The surface this nanobody covers is a mostly helical part of an HPt domain-containing protein from Gammaproteobacteria, with both hydrophobic and charged side chains. All structures and outcomes here are computed, and real binding may differ.

The target's sequence: MDLHHLPVIDWETGTKLAGNKRELAEDLLALFVRDLQAEIVAINQSNRDKNYKVLQKQIHKLHGAICYCGLPRLKRVIEQLETNLKNNIMDHLPSHLDQLEKEIKQLLETYPPHSSHPRVNKDESLKK

The starting nanobody: QVQLQESGGGLVQAGGSLRLSCAASGSTFFIIRMGWYRQAPGKEREFVAAIFIGGGTNYADSVKGRFTISRDNAKNTVYLQMNSLKPEDTAVYYCAVRAGFLGPLDYWGQGTQVTVSS

Folding the sequences together gives this model.
Amino acid sequence: MDLHHLPVIDWETGTKLAGNKRELAEDLLALFVRDLQAEIVAINQSNRDKNYKVLQKQIHKLHGAICYCGLPRLKRVIEQLETNLKNNIMDHLPSHLDQLEKEIKQLLETYPPHSSHPRVNKDESLKK
Amino acid sequence: QVQLQESGGGLVQAGGSLRLSCAASGSTFFIIRMGWYRQAPGKEREFVAAIFIGGGTNYADSVKGRFTISRDNAKNTVYLQMNSLKPEDTAVYYCAVRAGFLGPLDYWGQGTQVTVSS
């Protein structure tokens, strides 16, 4: 799966999903990343236990959350992972989970939990 | 924890209107989704309407055009305006919210009775 043309965070999409309120979009992403590390730990545990029924529920939950935060890379990865799990296609499960972890790591490096990033109200592209 | 307080139920004649309210209190950092479900005697609980924090709405086919959901994010309150009520709308109506993305996802009210007489 080639993701290099997609941004880690698409703030235009995220702001539209938050009712055109950039500060709300930032607060929602902060809420998402706050709990994300614990969620990936739980997902990895379910995979090690081969508990694929629980894993499918965890991926569905994570997919739903991703859809409300402009996260195009994660959205592509989680959609394919959930589709394969629903269809019992397990051939590439280890590699898809590795890709999910890679993208989560990149998101957390870009937007860390408890970040005090300055919010840039002067970004005219966000005021359209 | 989130506590939900429903109000606005009661007895109304067919063709009439009611407005339900549900206020959320407690640990209410972000309520991503607020909605209404209903359960008539002897039937399974069914979805009625939901509204997301960004304003998007979703309705059951049986209530489209008659019911309108809205929310006041400052008050963490969801409203259900029910117009052109039918006896088939008679049920206990439950408020439900999703508080956060990855934590506990569903909190439910105790329900409010709506009775539509012919």
């Amino acid at each position: 799966m080639d993701l290099h043309h997609l941004p880690v965070i698409d703030w235009e999409t995220g702001t539209k999903l938050a009712g055109n309120k950039r500060e709300l979009a930032e607060d929602l992403l902060a809420l998402f990343v706050r709990d994300l590390q614990a969620e990936i730990v739980a997902i990895n545990q379910s995979n090690r236990d081969k508990n694929y029924k629980v894993l499918q529920k965890q991926i569905h939950k994570l997919h739903g959350a991703i859809c409300y935060c402009g996260l195009p890379r994660l959205k592509r990865v989680i959609e394919q992972l959930e589709t394969n799990l629903k269809n019992n296609i397990m051939d590439h499960l280890p590699s898809h989970l590795d890709q999910l972890e890679k993208e989560i790591k990149q998101l957390l490096e870009t937007y860390p939990p408890h970040s005090s990033h300055p919010r840039v109200n002067k970004d005219e592209s966000l005021k359209k | 924890q989130v506590q939900l307080q429903e109000s606005g139920g009661g007895l109304v004649q067919a063709g009439g209107s009611l407005r339900l309210s549900c206020a959320a209190s407690g640990s209410t950092f972000f309520i991503i989704r607020m909605g209404w479900y209903r359960q008539a005697p002897g039937k399974e609980r069914e979805f009625v309407a939901a509204i997301f924090i960004g304003g998007g709405t979703n309705y059951a086919d049986s209530v489209k055009g008659r019911f309108t959901i809205s929310r006041d994010n400052a008050k963490n309150t969801v409203y259900l305006q029910m117009n052109s009520l039918k006896p088939e709308d008679t049920a206990v109506y439950y408020c439900a919210v999703r508080a956060g993305f990855l934590g506990p996802l569903d909190y439910w009210g105790q329900g409010t009775q709506v009775t539509v007489s012919s």

Numbering runs sequentially along each chain, with no antibody scheme, and residues belong to the binder unless marked as the target's. Each mutant is built on the parent, the best design so far, and compared with it.

Is binding lost with isoleucine in place of Leu102, in CDR3? The starting design has no reliable pose, so leucine's contacts are unknown. Yes, predicted binding declines, and the parent stays. The mutant cannot be placed either, so contacts offer no explanation.

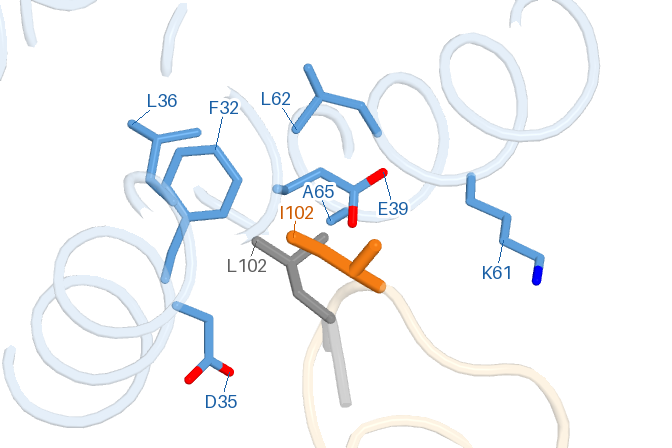
Isoleucine in place of Leu102 by target Phe32, Asp35 and Leu36, with the old side chain gray, the new one orange and target residues blue. The close-ups each come from a single predicted structure, whose polar contacts are dashed; only those that persist from model to model count as bonds in the text.

Is there any binding benefit from valine in place of Ala99 and leucine in place of Phe101, CDR3 residues whose contacts are also unknown? Yes, a predicted benefit, and this becomes the parent. A pose emerges, with Leu101 against target Leu31, Phe32, Ala65 and Tyr68, while Val99 makes no consistent contact. Leucine may fit this hydrophobic patch better than a ring, though valine could help by shaping the loop.

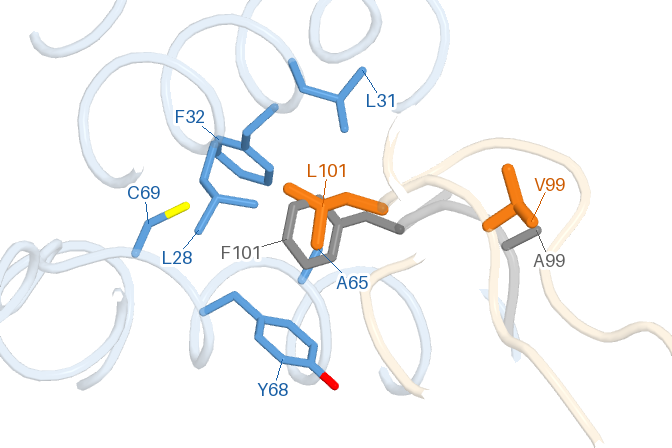
Leucine in place of Phe101 and valine in place of Ala99, with target Leu31, Phe32 and Tyr68.

What is the expected outcome of alanine in place of Ile32, which rests on target Tyr68 from CDR1, and glutamate in place of Leu101 on the hydrophobic patch? Probably much weaker binding. No reliable pose remains. Burying a charge is likely costly, and trimming Ile32 may add to the loss.

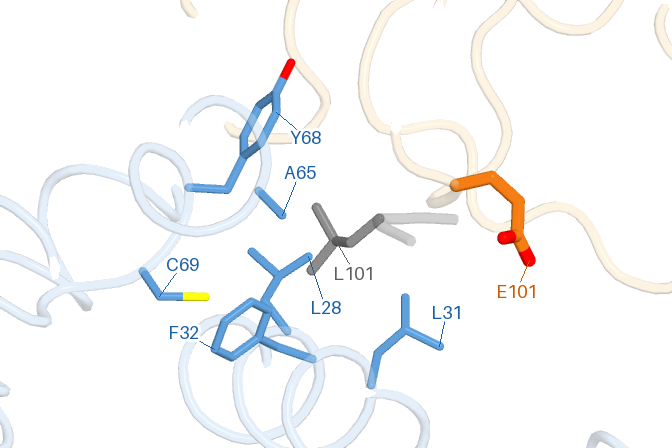
Glutamate in place of Leu101, overlaid on the parent's pose by target Leu31, Phe32 and Tyr68.

Is binding lost with tryptophan in place of Phe29, which meets target Val120 from CDR1, and isoleucine in place of Leu101 on its patch? Yes, predicted binding falls steeply. The nanobody's placement becomes uncertain. Isoleucine branches nearer the backbone and tryptophan is bulkier, so either could spoil the fit despite being hydrophobic.

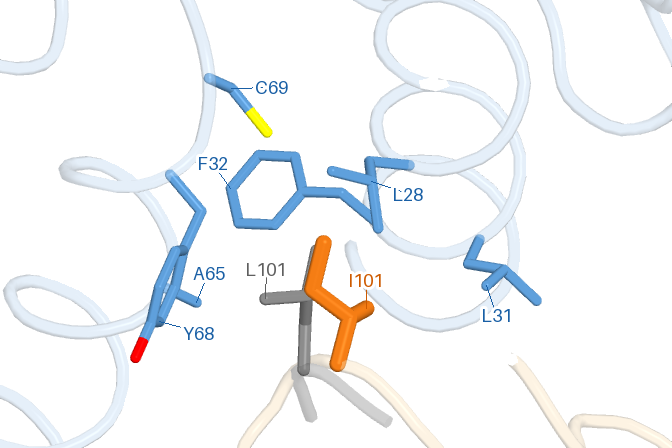
Isoleucine in place of Leu101, with target Leu31, Phe32 and Tyr68.

Does any benefit come from glutamate in place of Phe52, a CDR2 residue lying against target Tyr68? Yes, predicted binding improves, and the mutation is kept. Glu52 still lies against that tyrosine and also hydrogen-bonds to it. A smaller, polar side chain may suit the tyrosine's surroundings better than a second ring.

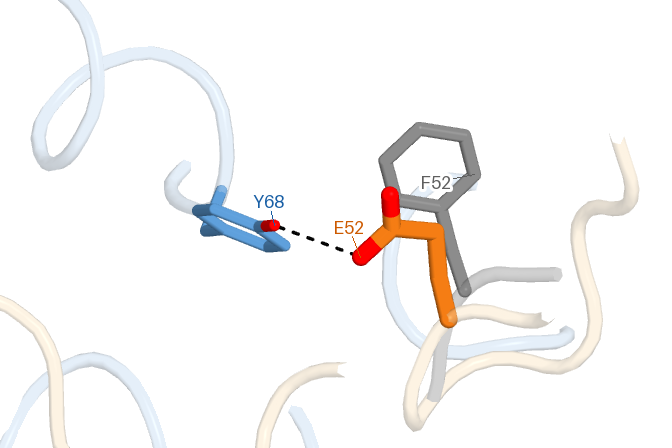
Glutamate in place of Phe52, with target Tyr68.

What should we expect from serine in place of Gly56, which has no regular partner in CDR2, and serine in place of Pro104, which touches target Lys61 from CDR3? Predicted binding improves, and both join the parent. Neither serine holds a target contact, so the interface does not explain the gain.

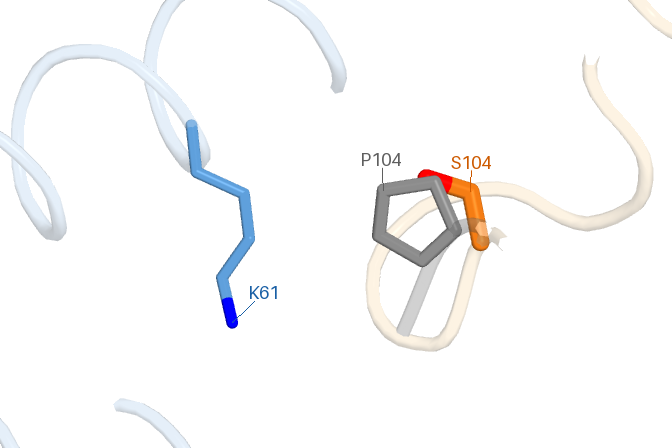
Serine in place of Pro104, with target Lys61.

Is binding lost with methionine in place of Phe30 and glutamate in place of Arg33, both in CDR1? Phe30 sits on target Leu24, Asp27, Leu31 and Arg119, while Arg33 grazes target Tyr68. No, predicted binding is roughly preserved, and the parent stays. Met30 meets target Asp27, Leu28 and Leu31, and Glu33 still grazes the tyrosine. Methionine plausibly replaces much of the ring's packing, while the reversed charge is peripheral.

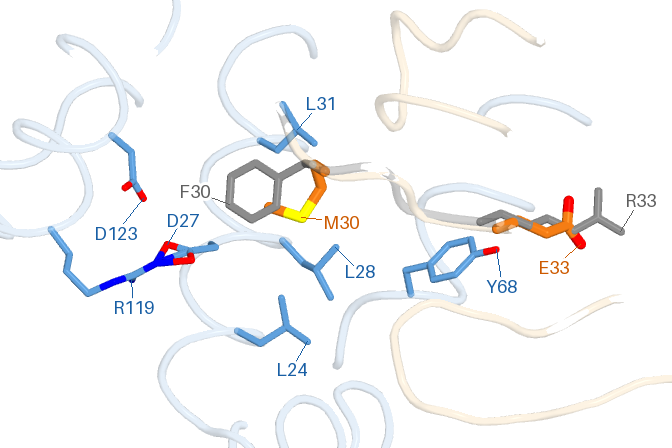
Methionine in place of Phe30 and glutamate in place of Arg33, with target Asp27, Leu31 and Tyr68.

Is anything gained with asparagine in place of Phe29 and tryptophan in place of Ile53? In this parent, Phe29 lies on target Arg119, Val120 and Asp123, and CDR2's Ile53 on target Leu24 and Leu28. Nothing, as the pair is a large predicted liability. Asn29 only brushes target Asn121, and Trp53 keeps just target Leu24. Lost packing at either position could be responsible.

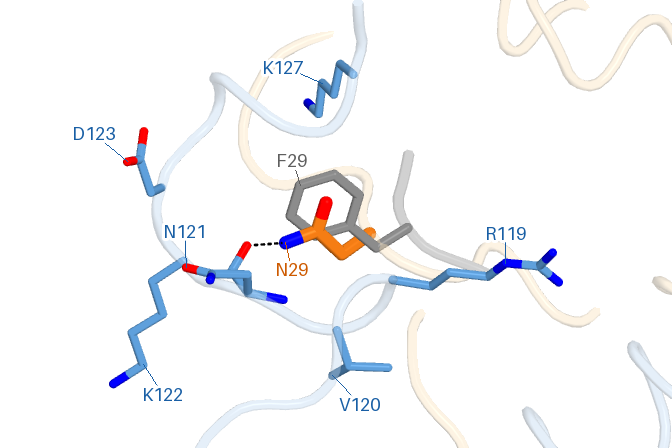
Asparagine in place of Phe29, with target Arg119, Val120, Asn121 and Asp123.

What is the likely result of threonine in place of Phe30, which covers target Leu31 and its neighbors, and alanine in place of Gly100, which skims that leucine from CDR3? Much weaker predicted binding. The pose shifts, leaving Thr30 faintly touching target Val120 and Asn121, and Ala100 without a stable partner. Threonine may be too short, or the loop may need glycine's flexibility.

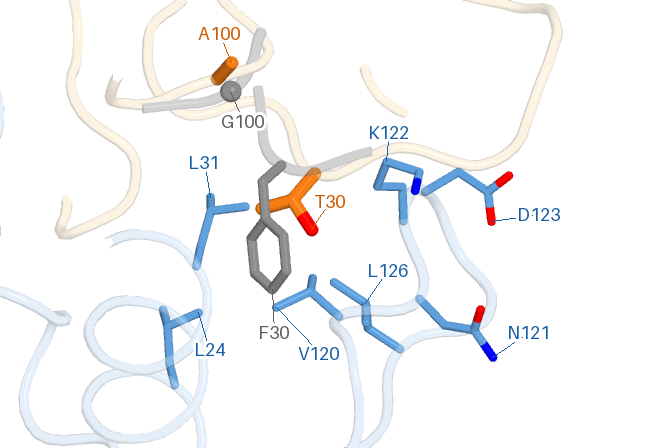
Threonine in place of Phe30 and alanine in place of Gly100, with target Leu31, Val120 and Asn121.

Is binding lost with valine in place of Gly100, beside target Leu31, and proline in place of Leu102? Leu102 now nestles among target Phe32, Asp35, Leu36, Glu39, Leu62 and Ala65. Yes, predicted binding drops sharply. No dependable pose survives. Both mutations restrict the backbone and may distort CDR3.

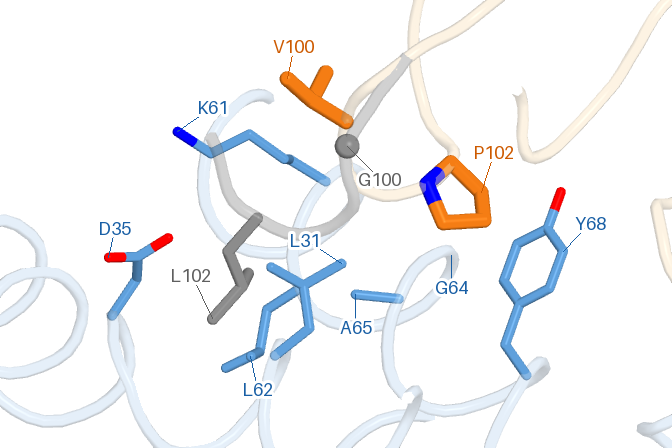
Proline in place of Leu102 and valine in place of Gly100, overlaid on the parent's pose by target Leu31, Asp35 and Leu62.

Is there any benefit from histidine in place of Leu102, alone in that same pocket? None, and the predicted cost is large. The nanobody has no settled position. A flat, polar ring probably matches the pocket's hydrophobic lining poorly.

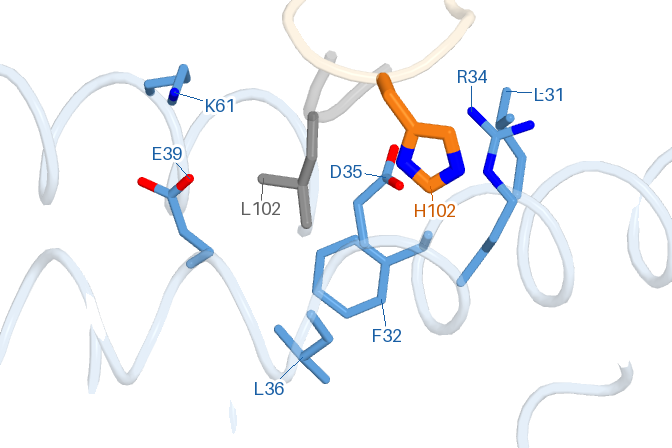
Histidine in place of Leu102, overlaid on the parent's pose by target Phe32, Asp35 and Leu36.

What is expected of arginine in place of Gly54, which skirts target Leu17, Ala18 and Gly19 from CDR2, and arginine in place of Leu101 on the hydrophobic patch? Probably diminished binding. The modelled pose is different: Arg54 hydrogen-bonds to the backbone of target Leu17 and leans on target Tyr68, while Arg101 hydrogen-bonds to target His63 and meets target Gly64 and Cys67. These new bonds apparently do not repay leaving the patch.

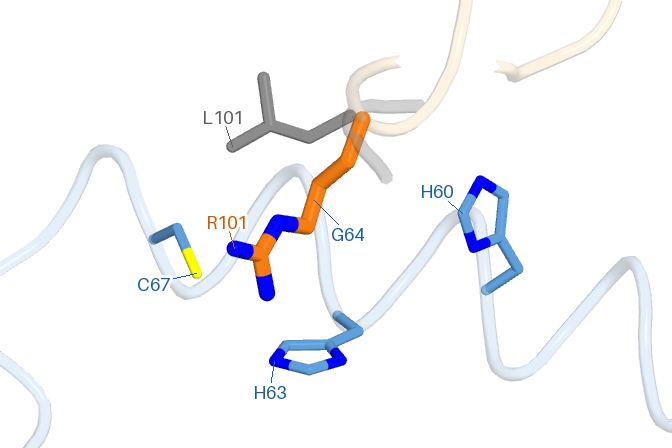
Arginine in place of Leu101, with the parent overlaid on the mutant's pose by target His63, Gly64 and Cys67.

Is binding lost with tyrosine in place of Ile32, against target Tyr68, and arginine in place of Leu102 in its pocket? Yes, the predicted decline is severe. The pose becomes unreliable. Tyrosine may crowd the interface, and arginine may bury a charge.

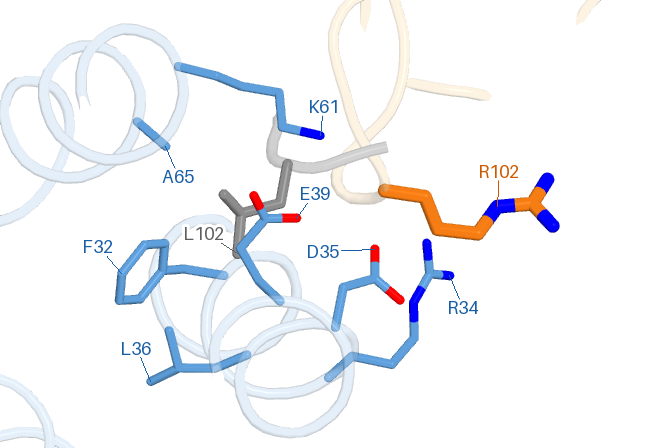
Arginine in place of Leu102, overlaid on the parent's pose by target Phe32, Asp35 and Glu39.

Does binding benefit from leucine in place of Phe30 and phenylalanine in place of Gly100, which meet target Leu31 firmly and lightly, respectively? No, a heavy loss is predicted. In a shifted pose, Leu30 contacts target Leu28 and Leu31, and Phe100 covers target Leu28, Leu31, Phe32, Ala65 and Tyr68. However, Leu101 loses target Leu31 and Phe32, and Ile53 loses target Leu28. The new ring seems to displace existing packing, though Leu30 may contribute.

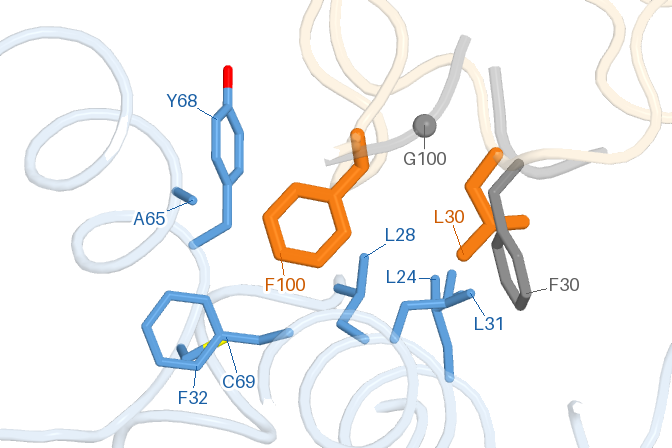
Leucine in place of Phe30 and phenylalanine in place of Gly100, with target Leu28, Leu31 and Phe32.

What is the expected outcome of aspartate in place of Glu52, the hydrogen-bond partner of target Tyr68? Probably unchanged binding, so the parent keeps glutamate. Asp52 touches the tyrosine without that bond. This suggests that the earlier gain owes more to polarity or removing the ring than to the bond itself.

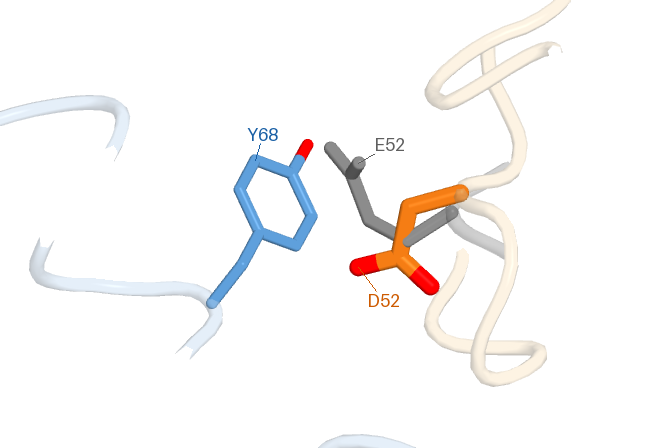
Aspartate in place of Glu52, with target Tyr68.

Is binding lost with proline in place of Gly54, near target Leu17 to Gly19, and tyrosine in place of Leu101 on its patch? Yes, predicted binding is far weaker. No trustworthy pose is found. Tyrosine may be too bulky, as phenylalanine may be here, or proline may strain CDR2.

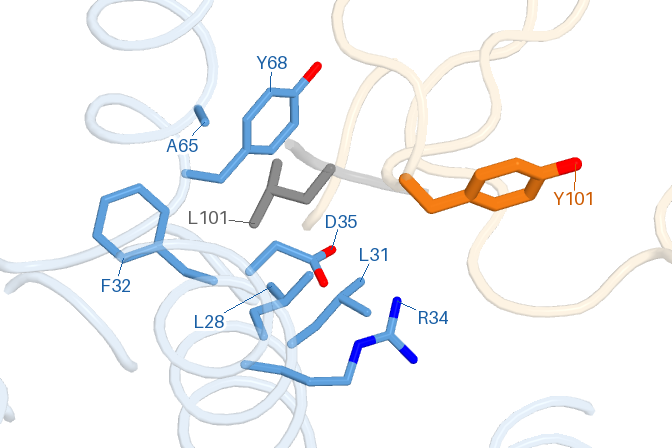
Tyrosine in place of Leu101, overlaid on the parent's pose by target Leu31, Phe32 and Tyr68.

Is there any benefit from arginine in place of Leu102 by itself, in the pocket that includes target Asp35 and Glu39? None, it is a major predicted liability. The nanobody cannot be reliably placed, so hydrophobic fit seems to outweigh attraction to those acids. This mutation could account for the earlier loss alongside Tyr32, whose own effect remains unknown.

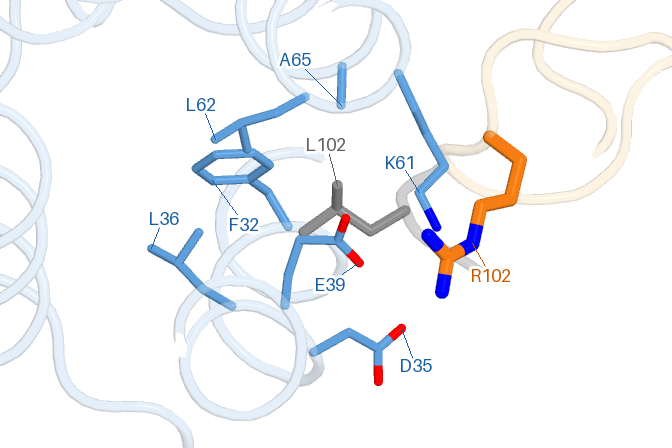
Arginine in place of Leu102, overlaid on the parent's pose by target Asp35, Leu36, Glu39 and Leu62.

The best design carries Glu52, Ser56, Val99, Leu101 and Ser104. It is predicted to bind far better than the start, with moderate confidence in its interface.

Its sequence: QVQLQESGGGLVQAGGSLRLSCAASGSTFFIIRMGWYRQAPGKEREFVAAIEIGGSTNYADSVKGRFTISRDNAKNTVYLQMNSLKPEDTAVYYCAVRVGLLGSLDYWGQGTQVTVSS

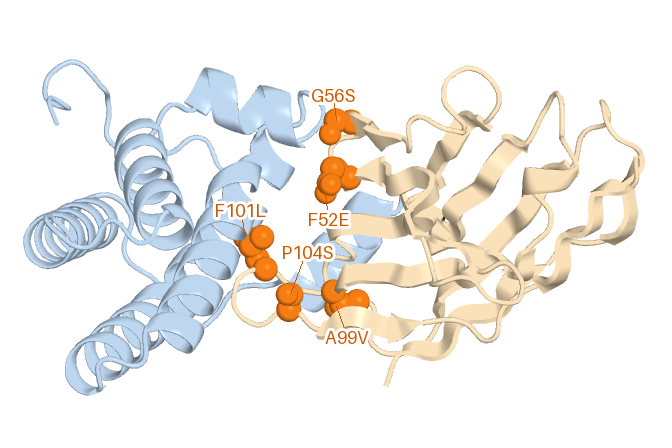
The final complex, with the target pale blue, the binder pale orange and side chains that differ from the start as orange spheres.

The predictions favor two CDR3 leucines: Leu101 on target Leu31, Phe32, Ala65 and Tyr68, and Leu102 in the pocket around target Leu36 and Leu62. Evidence is firmest at 102, where isoleucine, histidine and arginine each do worse alone, whereas 101 only changes alongside other positions. Around them, the favored design sets aromatic Phe29 by target Val120, a large hydrophobic residue at 30 (phenylalanine or perhaps methionine) on target Leu31, and Ile53 on target Leu24 and Leu28. Ile32 and an acidic residue at 52 meet target Tyr68. The predictions argue against charges, rings or isoleucine at 101 and 102 and, less certainly, against small polar residues at 29 and 30 or anything larger than glycine at 100.